Client: This site on a Myxococcota thioesterase mixes hydrophobic patches with charged side chains and exposed backbone, so a binder must cover greasy surface while satisfying polar groups.

The target: MQLLVRFCETDLMGIVHHASYLTYFEAGRVDWLHRRGVSYDDFVKAGIHLPVVEARVRYRKAARFDEQLVVETTCHEIKRATLRFTYRILRDSDLICEGETLLATVSHELGLRRLPDALREVFMRPETPR

The starting minibinder: GDKVLSIYPYVEEDGSGLVPRVRVELDDDGSHSPENVPFFLYDNKLIPLSEVEILEAKRYDLPEDDVTIVALKVRDKDGKEFVVYARLEN

Predicted complex (target, then binder):
Amino acid sequence: MQLLVRFCETDLMGIVHHASYLTYFEAGRVDWLHRRGVSYDDFVKAGIHLPVVEARVRYRKAARFDEQLVVETTCHEIKRATLRFTYRILRDSDLICEGETLLATVSHELGLRRLPDALREVFMRPETPR
Amino acid sequence: GDKVLSIYPYVEEDGSGLVPRVRVELDDDGSHSPENVPFFLYDNKLIPLSEVEILEAKRYDLPEDDVTIVALKVRDKDGKEFVVYARLEN
């Protein structure tokens, strides 16, 4: 998935804020789901939210305003009530950032629940052609 | 060369209850200080503990997933209430 670094994602020196990389990871997850024919809204309609409960970000090189980045997203692990995604962010094939997120499946404000089998199948599904 | 800095928010339990923390690791030498700045992770943002009031907390043990998760109901300085989730680390 490709994105262009926006000014609001950078500090006064035009360097991407550390926390902005978390939004790039989210964009990667959204794209990963879209390639499988679903949106995050489809989970919400089924009463499922997928909050990030842990994130690791490894900052190897700075990215700057107006640079083109590629976000590579992998669903690394699917458990009963948690999902782990991994990410690589590239600029012209140069690895600038990598990380992972752990997501939990929740059904209401304070409740965790098992991922329903129908939604679990989405994570095992191959990409659809675009 | 490359500078590697790992940042991951977590929740720690101590004698005073549940304490949100951020672990910072420098992969090139392996050293870090996990108590430097307390944050939550919400909507892919790091939210400092000083910017919210914790209203409720609930712990979920998920042994099949080998994880414990804490749900925290918080209120920000604008009076907005929301729930943050974090992995409990001991």

Consultant: Every structure and binding outcome here is computed, and none is measured.

Client: Do the binder mutations S6G, I7L and P9V cost us any binding?

Consultant: No, predicted binding improves, and this becomes the working design. Binder position 7 loses its packing on target Tyr59, and none of the new residues makes steady contact. Elsewhere, binder Leu46 and Arg87 gain packing on target Ala19 and Val53, respectively, so the benefit may be indirect.

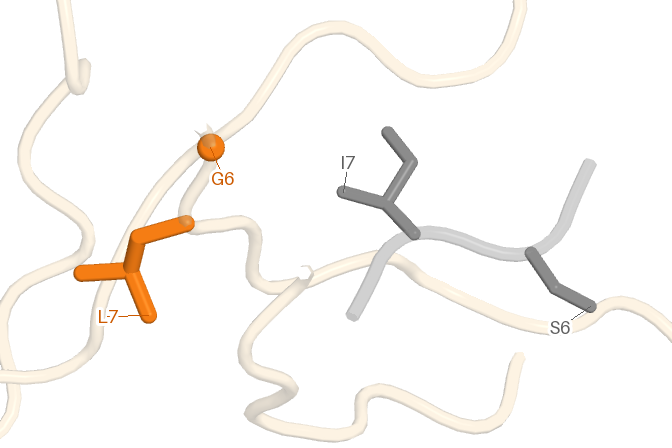
I7L and S6G, with old side chains gray and new ones orange; target residues, otherwise blue, are too distant to appear. Each close-up shows one of several predicted models, with close polar atoms joined by dashes; the discussion ignores those that don't recur across predictions.

Client: Do L18R, L46F and E89Y disrupt association?

Consultant: Yes, modelled association weakens. Binder position 46 trades target Ala19 for Leu22, while binder Tyr89 replaces a like-charge approach to target Glu54 with a hydrogen bond. That looks helpful, so the bulkier Phe46 or noncontacting Arg18 in the binder may be responsible.

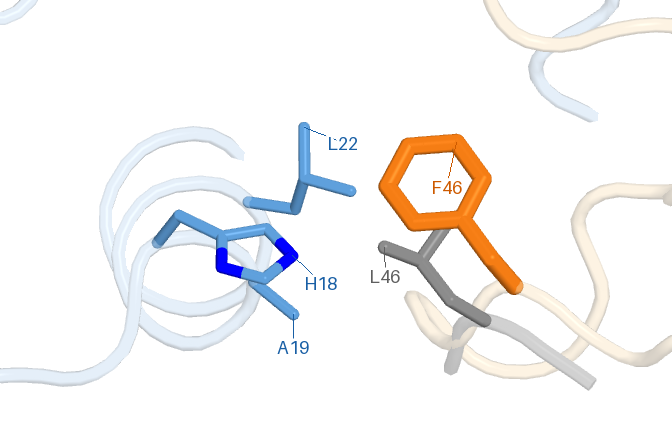
L46F beside target His18, Ala19 and Leu22.

Client: Does the P20Q, E89D candidate enhance binding?

Consultant: No, it reduces predicted binding. Binder position 20 makes no steady contact, and shortening the acid at 89 removes an apparent repulsion with target Glu54. The contacts don't explain the loss.

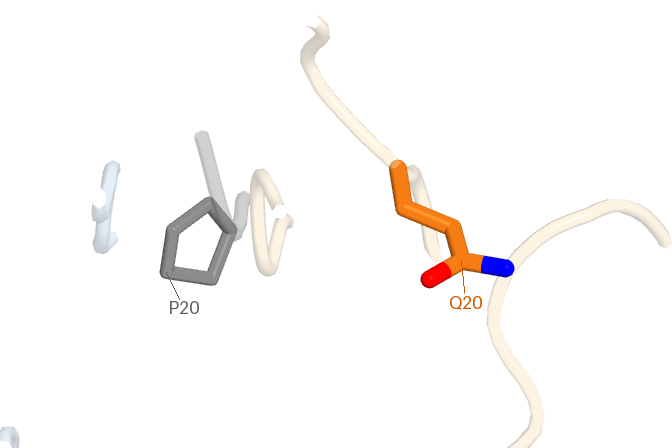
P20Q, with no target residue nearby.

Client: Is there a cost to D14E, S16M, G17P and Y60F?

Consultant: Yes, computed binding falls. Binder Phe60 keeps the tyrosine's contact with target Leu112 and adds Gly111. The loop mutations make no steady contact, but the binder shifts on the target, leaving the cause unclear.

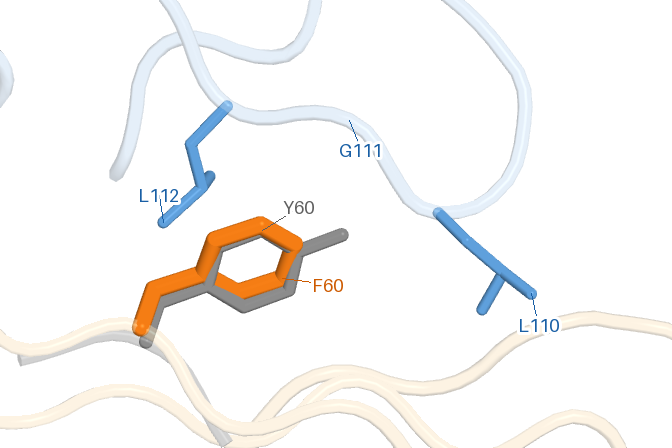
Y60F beside target Leu110, Gly111 and Leu112.

Client: Do R21F and L46A disturb association?

Consultant: Yes, it is predicted to weaken. Binder Ala46 no longer reaches target Ala19, and the pose moves. Losing leucine's hydrophobic contact plausibly matters, though noncontacting R21F could contribute.

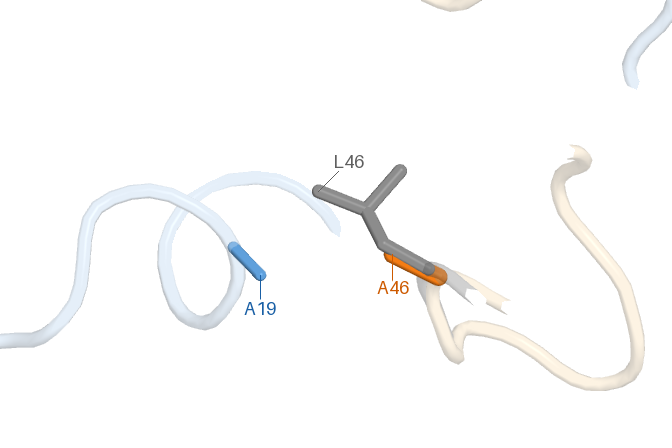
L46A beside target Ala19.

Client: Do S16R and E64D improve binding?

Consultant: No, expected binding is about the same, so neither is kept. Either acid at binder position 64 forms a salt bridge with target Arg80, suggesting that length is flexible here. Binder position 16 stays off the interface.

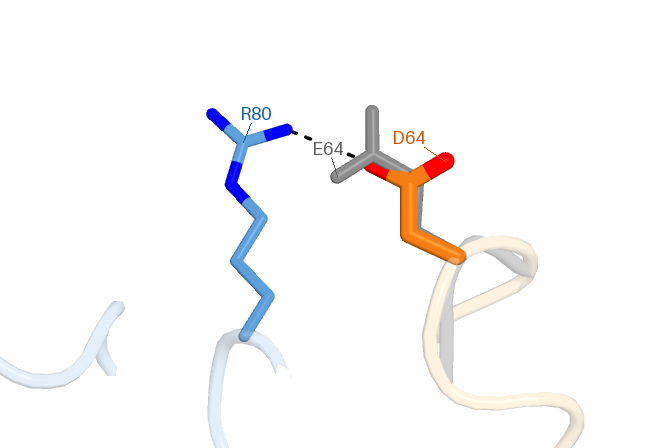
E64D beside target Arg80.

Client: Do we lose anything with P20A and I69L?

Consultant: Yes, some predicted binding. Binder Leu69 touches target Val53 and Leu112 as isoleucine does, but binder Arg87 loses its packing against that valine. Branching may matter, or the binder's noncontacting Pro20 may support the fold, since both candidates replacing it fare worse.

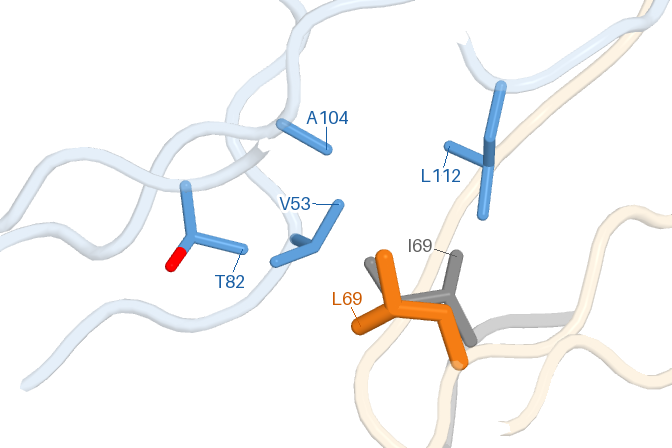
I69L among target Val53, Thr82, Ala104 and Leu112.

Client: Do G17L, L41V, D65L and A86T disrupt association?

Consultant: Yes, severely in the prediction, which yields no reliable placement. In the working design, binder Asp65 hydrogen-bonds to the target backbone at Arg80, Ala81 and Thr82, and to the Thr82 side chain. Leucine's side chain cannot do that. This is a likely cause, but shortening binder Leu41, which rests against target Leu22 and Val52, could also hurt, as could the other mutations.

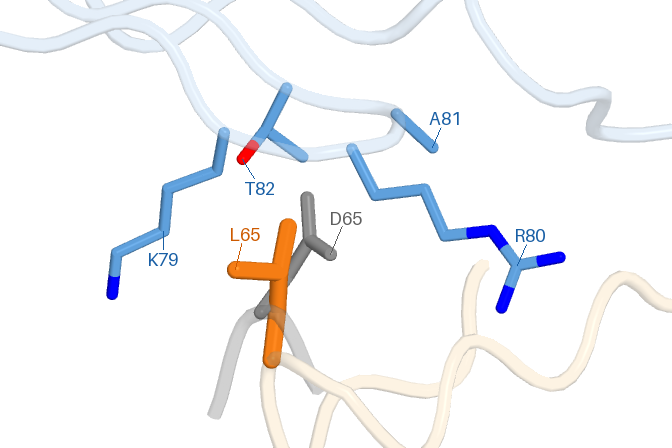
D65L overlaid on the earlier pose, beside target Lys79, Arg80, Ala81 and Thr82.

Client: Does combining D14N, S16Y, N44W and L62M strengthen binding?

Consultant: No, modelled binding drops. Binder Trp44 still touches target Thr23 and Glu26 but loses asparagine's hydrogen bond to Glu26 and contact with Leu22. Binder Met62 adds target Ala81, while binder Leu41 loses target Val52. A small polar residue may suit position 44 better.

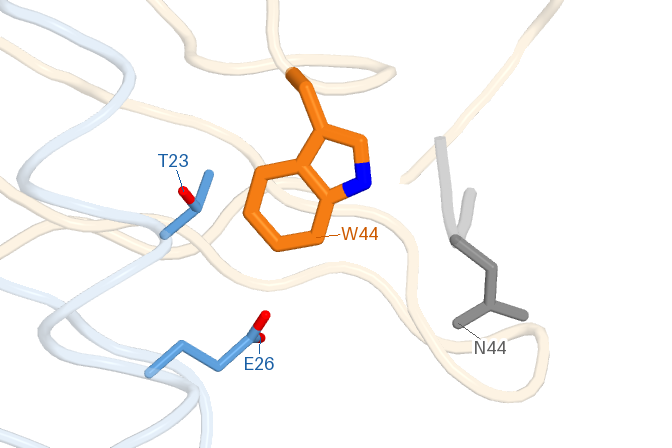
N44W beside target Thr23 and Glu26.

Client: Do K3R, L5I, V24Y and A86Q cost us binding?

Consultant: No, predicted binding rises greatly, and all four join the working design. Binder positions 5 and 24 previously lack steady contacts. Now Ile5 pairs its backbone with target Tyr59, and Tyr24 packs against and hydrogen-bonds to target His18. Binder Val4 gains both those partners, and binder Val9 gains target Ala55, while binder Arg3 and Gln86 only graze the surface. Strand pairing and tyrosine's longer reach probably help, though no mutation is isolated.

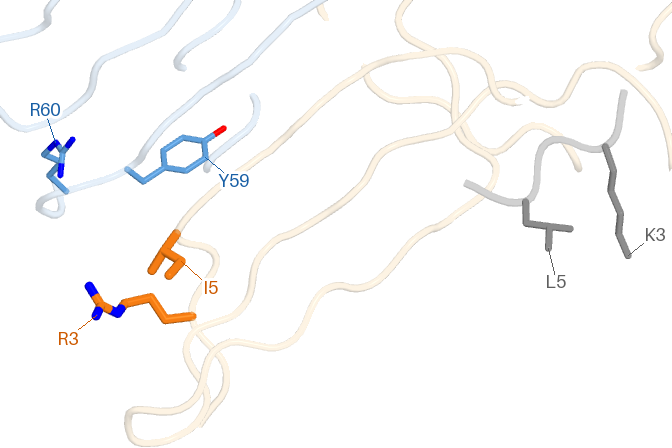
L5I and K3R beside target Tyr59 and Arg60.

Client: Do E25D and Y85R disrupt association?

Consultant: Yes, computed association is much weaker. Binder Tyr85 lies against target Pro51 and Val106. Arginine keeps Val106 and hydrogen-bonds to the target's Glu109 backbone, but loses Pro51, a surface that likely prefers a ring. Binder position 25 makes no steady contact, though binder Val4 loses its packing and Tyr24 its hydrogen bond.

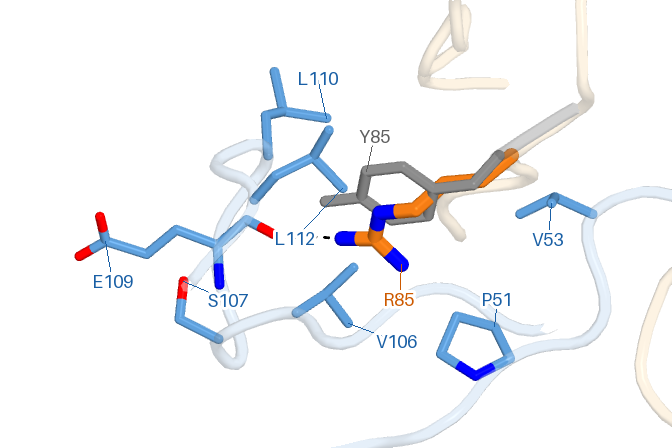
Y85R near target Pro51, Val106 and Glu109.

Client: Does Y60E with Y85R enhance binding?

Consultant: No, predicted binding falls sharply. Binder Glu60 retains the tyrosine's contact with target Leu112, while binder Arg85 again trades target Pro51 for a hydrogen bond that apparently cannot compensate.

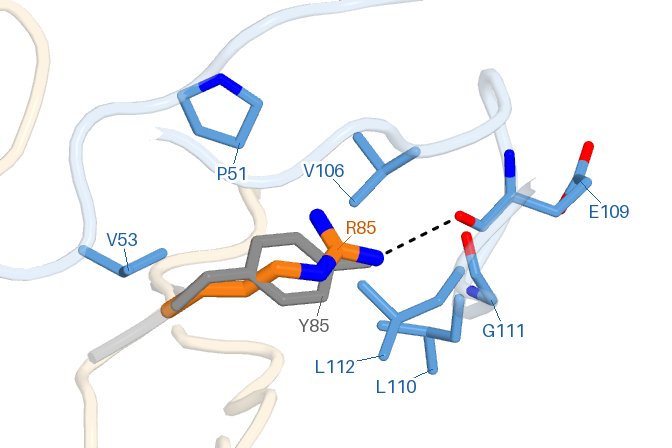
Y85R near target Pro51, Val53, Val106 and Glu109.

Client: Do H32P and Y60E carry a cost?

Consultant: No, modelled binding holds, and the working design stays. Binder position 32 is off the interface, and Glu60 still meets target Leu112, which gains binder Tyr85 as a partner and loses Leu62. This points to Y85R as the previous candidate's main liability.

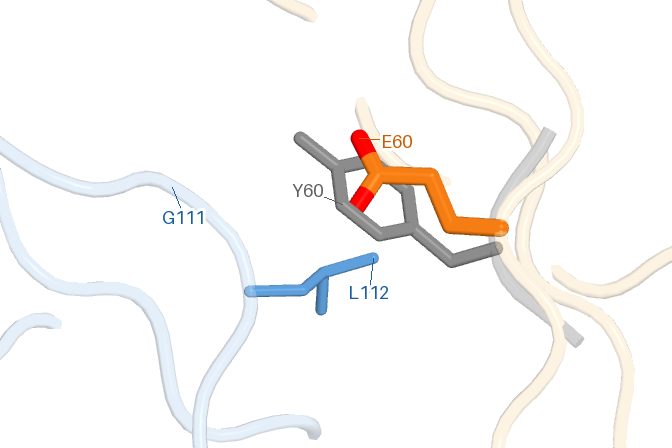
Y60E beside target Gly111 and Leu112.

Client: Do D28E, N36I and Y85R disturb association?

Consultant: Yes, the predicted loss is large. Binder positions 28 and 36 make no steady contact, and binder Ile5 switches backbone partners from target Tyr59 to Val57. Target Pro51 again loses its ring contact, as in every Y85R candidate.

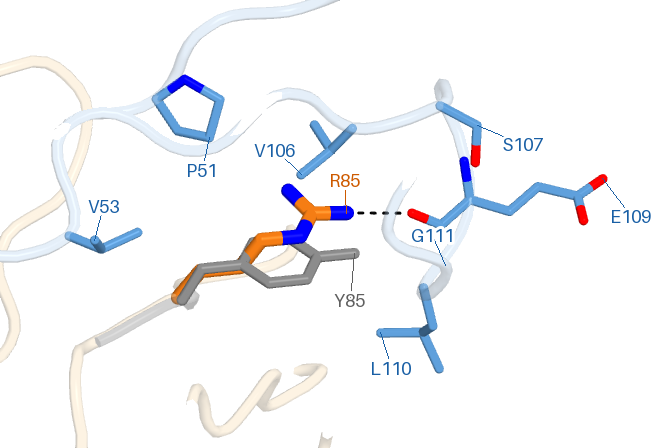
Y85R near target Pro51, Val106, Ser107 and Glu109.

Client: Do L62I and D66A enhance binding?

Consultant: No, expected binding is essentially unaltered, and neither is kept. Binder Ile62 keeps target Leu112 and adds Ala81, while binder Asp65 loses some packing, perhaps an even trade. D66A removes only a glancing contact with target Lys79.

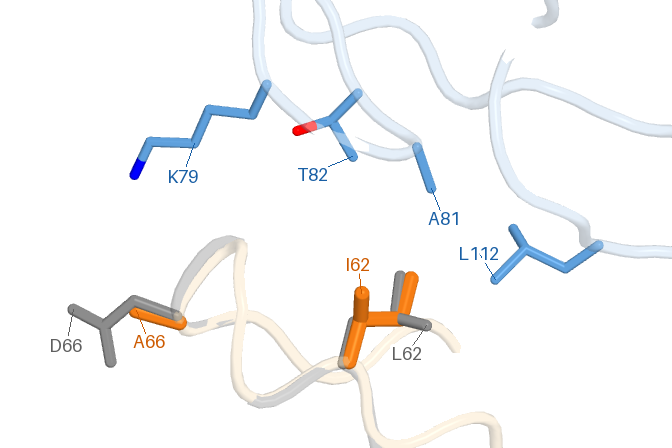
L62I and D66A near target Lys79, Ala81, Thr82 and Leu112.

Client: Do V11A and D28E cost us anything?

Consultant: No, predicted binding improves, and both enter the working design. Neither position makes steady target contact before or after, so the contacts leave this gain unexplained.

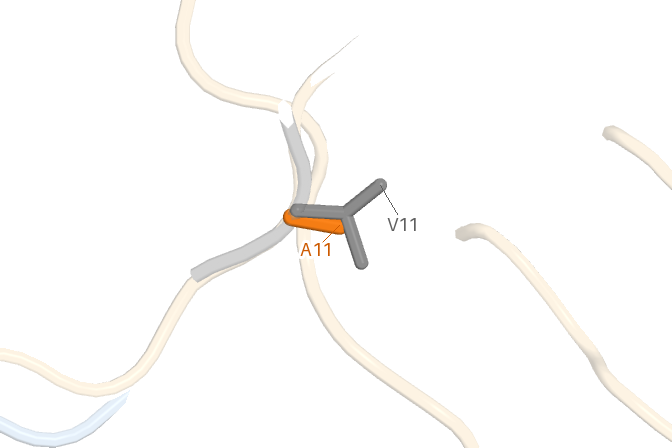
V11A, with no target residue nearby.

Client: Which design is best overall?

Consultant: That one, predicted to bind far better than the start. It carries K3R, L5I, S6G, I7L, P9V, V11A, V24Y, D28E and A86Q.

Its sequence: GDRVIGLYVYAEEDGSGLVPRVRYELDEDGSHSPENVPFFLYDNKLIPLSEVEILEAKRYDLPEDDVTIVALKVRDKDGKEFVVYQRLEN

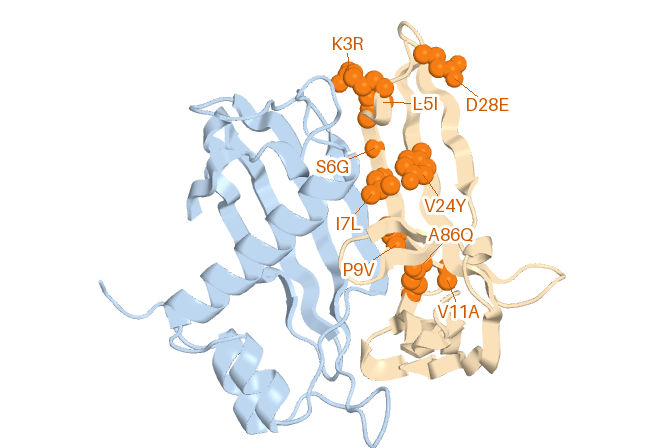
The final complex, with the target pale blue, the binder pale orange and side chains that differ from the start as orange spheres.

Client: What does this target want from a binder?

Consultant: The predictions favor backbone pairing along its exposed strand: binder Ile5, Leu7, Val9 and Arg87 pair with target Tyr59, Val57, Ala55 and Val53, respectively. Around that, they favor nonpolar packing, with binder Val4 and Tyr24 on target His18, Leu41 on target Leu22 and Val52, Leu46 on target Ala19, and Ile69 on target Val53 and Leu112. The best-supported side-chain preference is aromatic Tyr85 against target Pro51 and Val106.

The favored polar contacts are binder Asp65 holding the target's Arg80 to Thr82 backbone, an acid at 64 for target Arg80, Asn44 for target Glu26, and Arg87 for target Glu54.

In the binder, the predictions argue most clearly against arginine at 85. More tentatively, because the mutations come in groups, they disfavor a hydrophobe at 65, a bulky ring at 44, resizing Leu46 and replacing Pro20.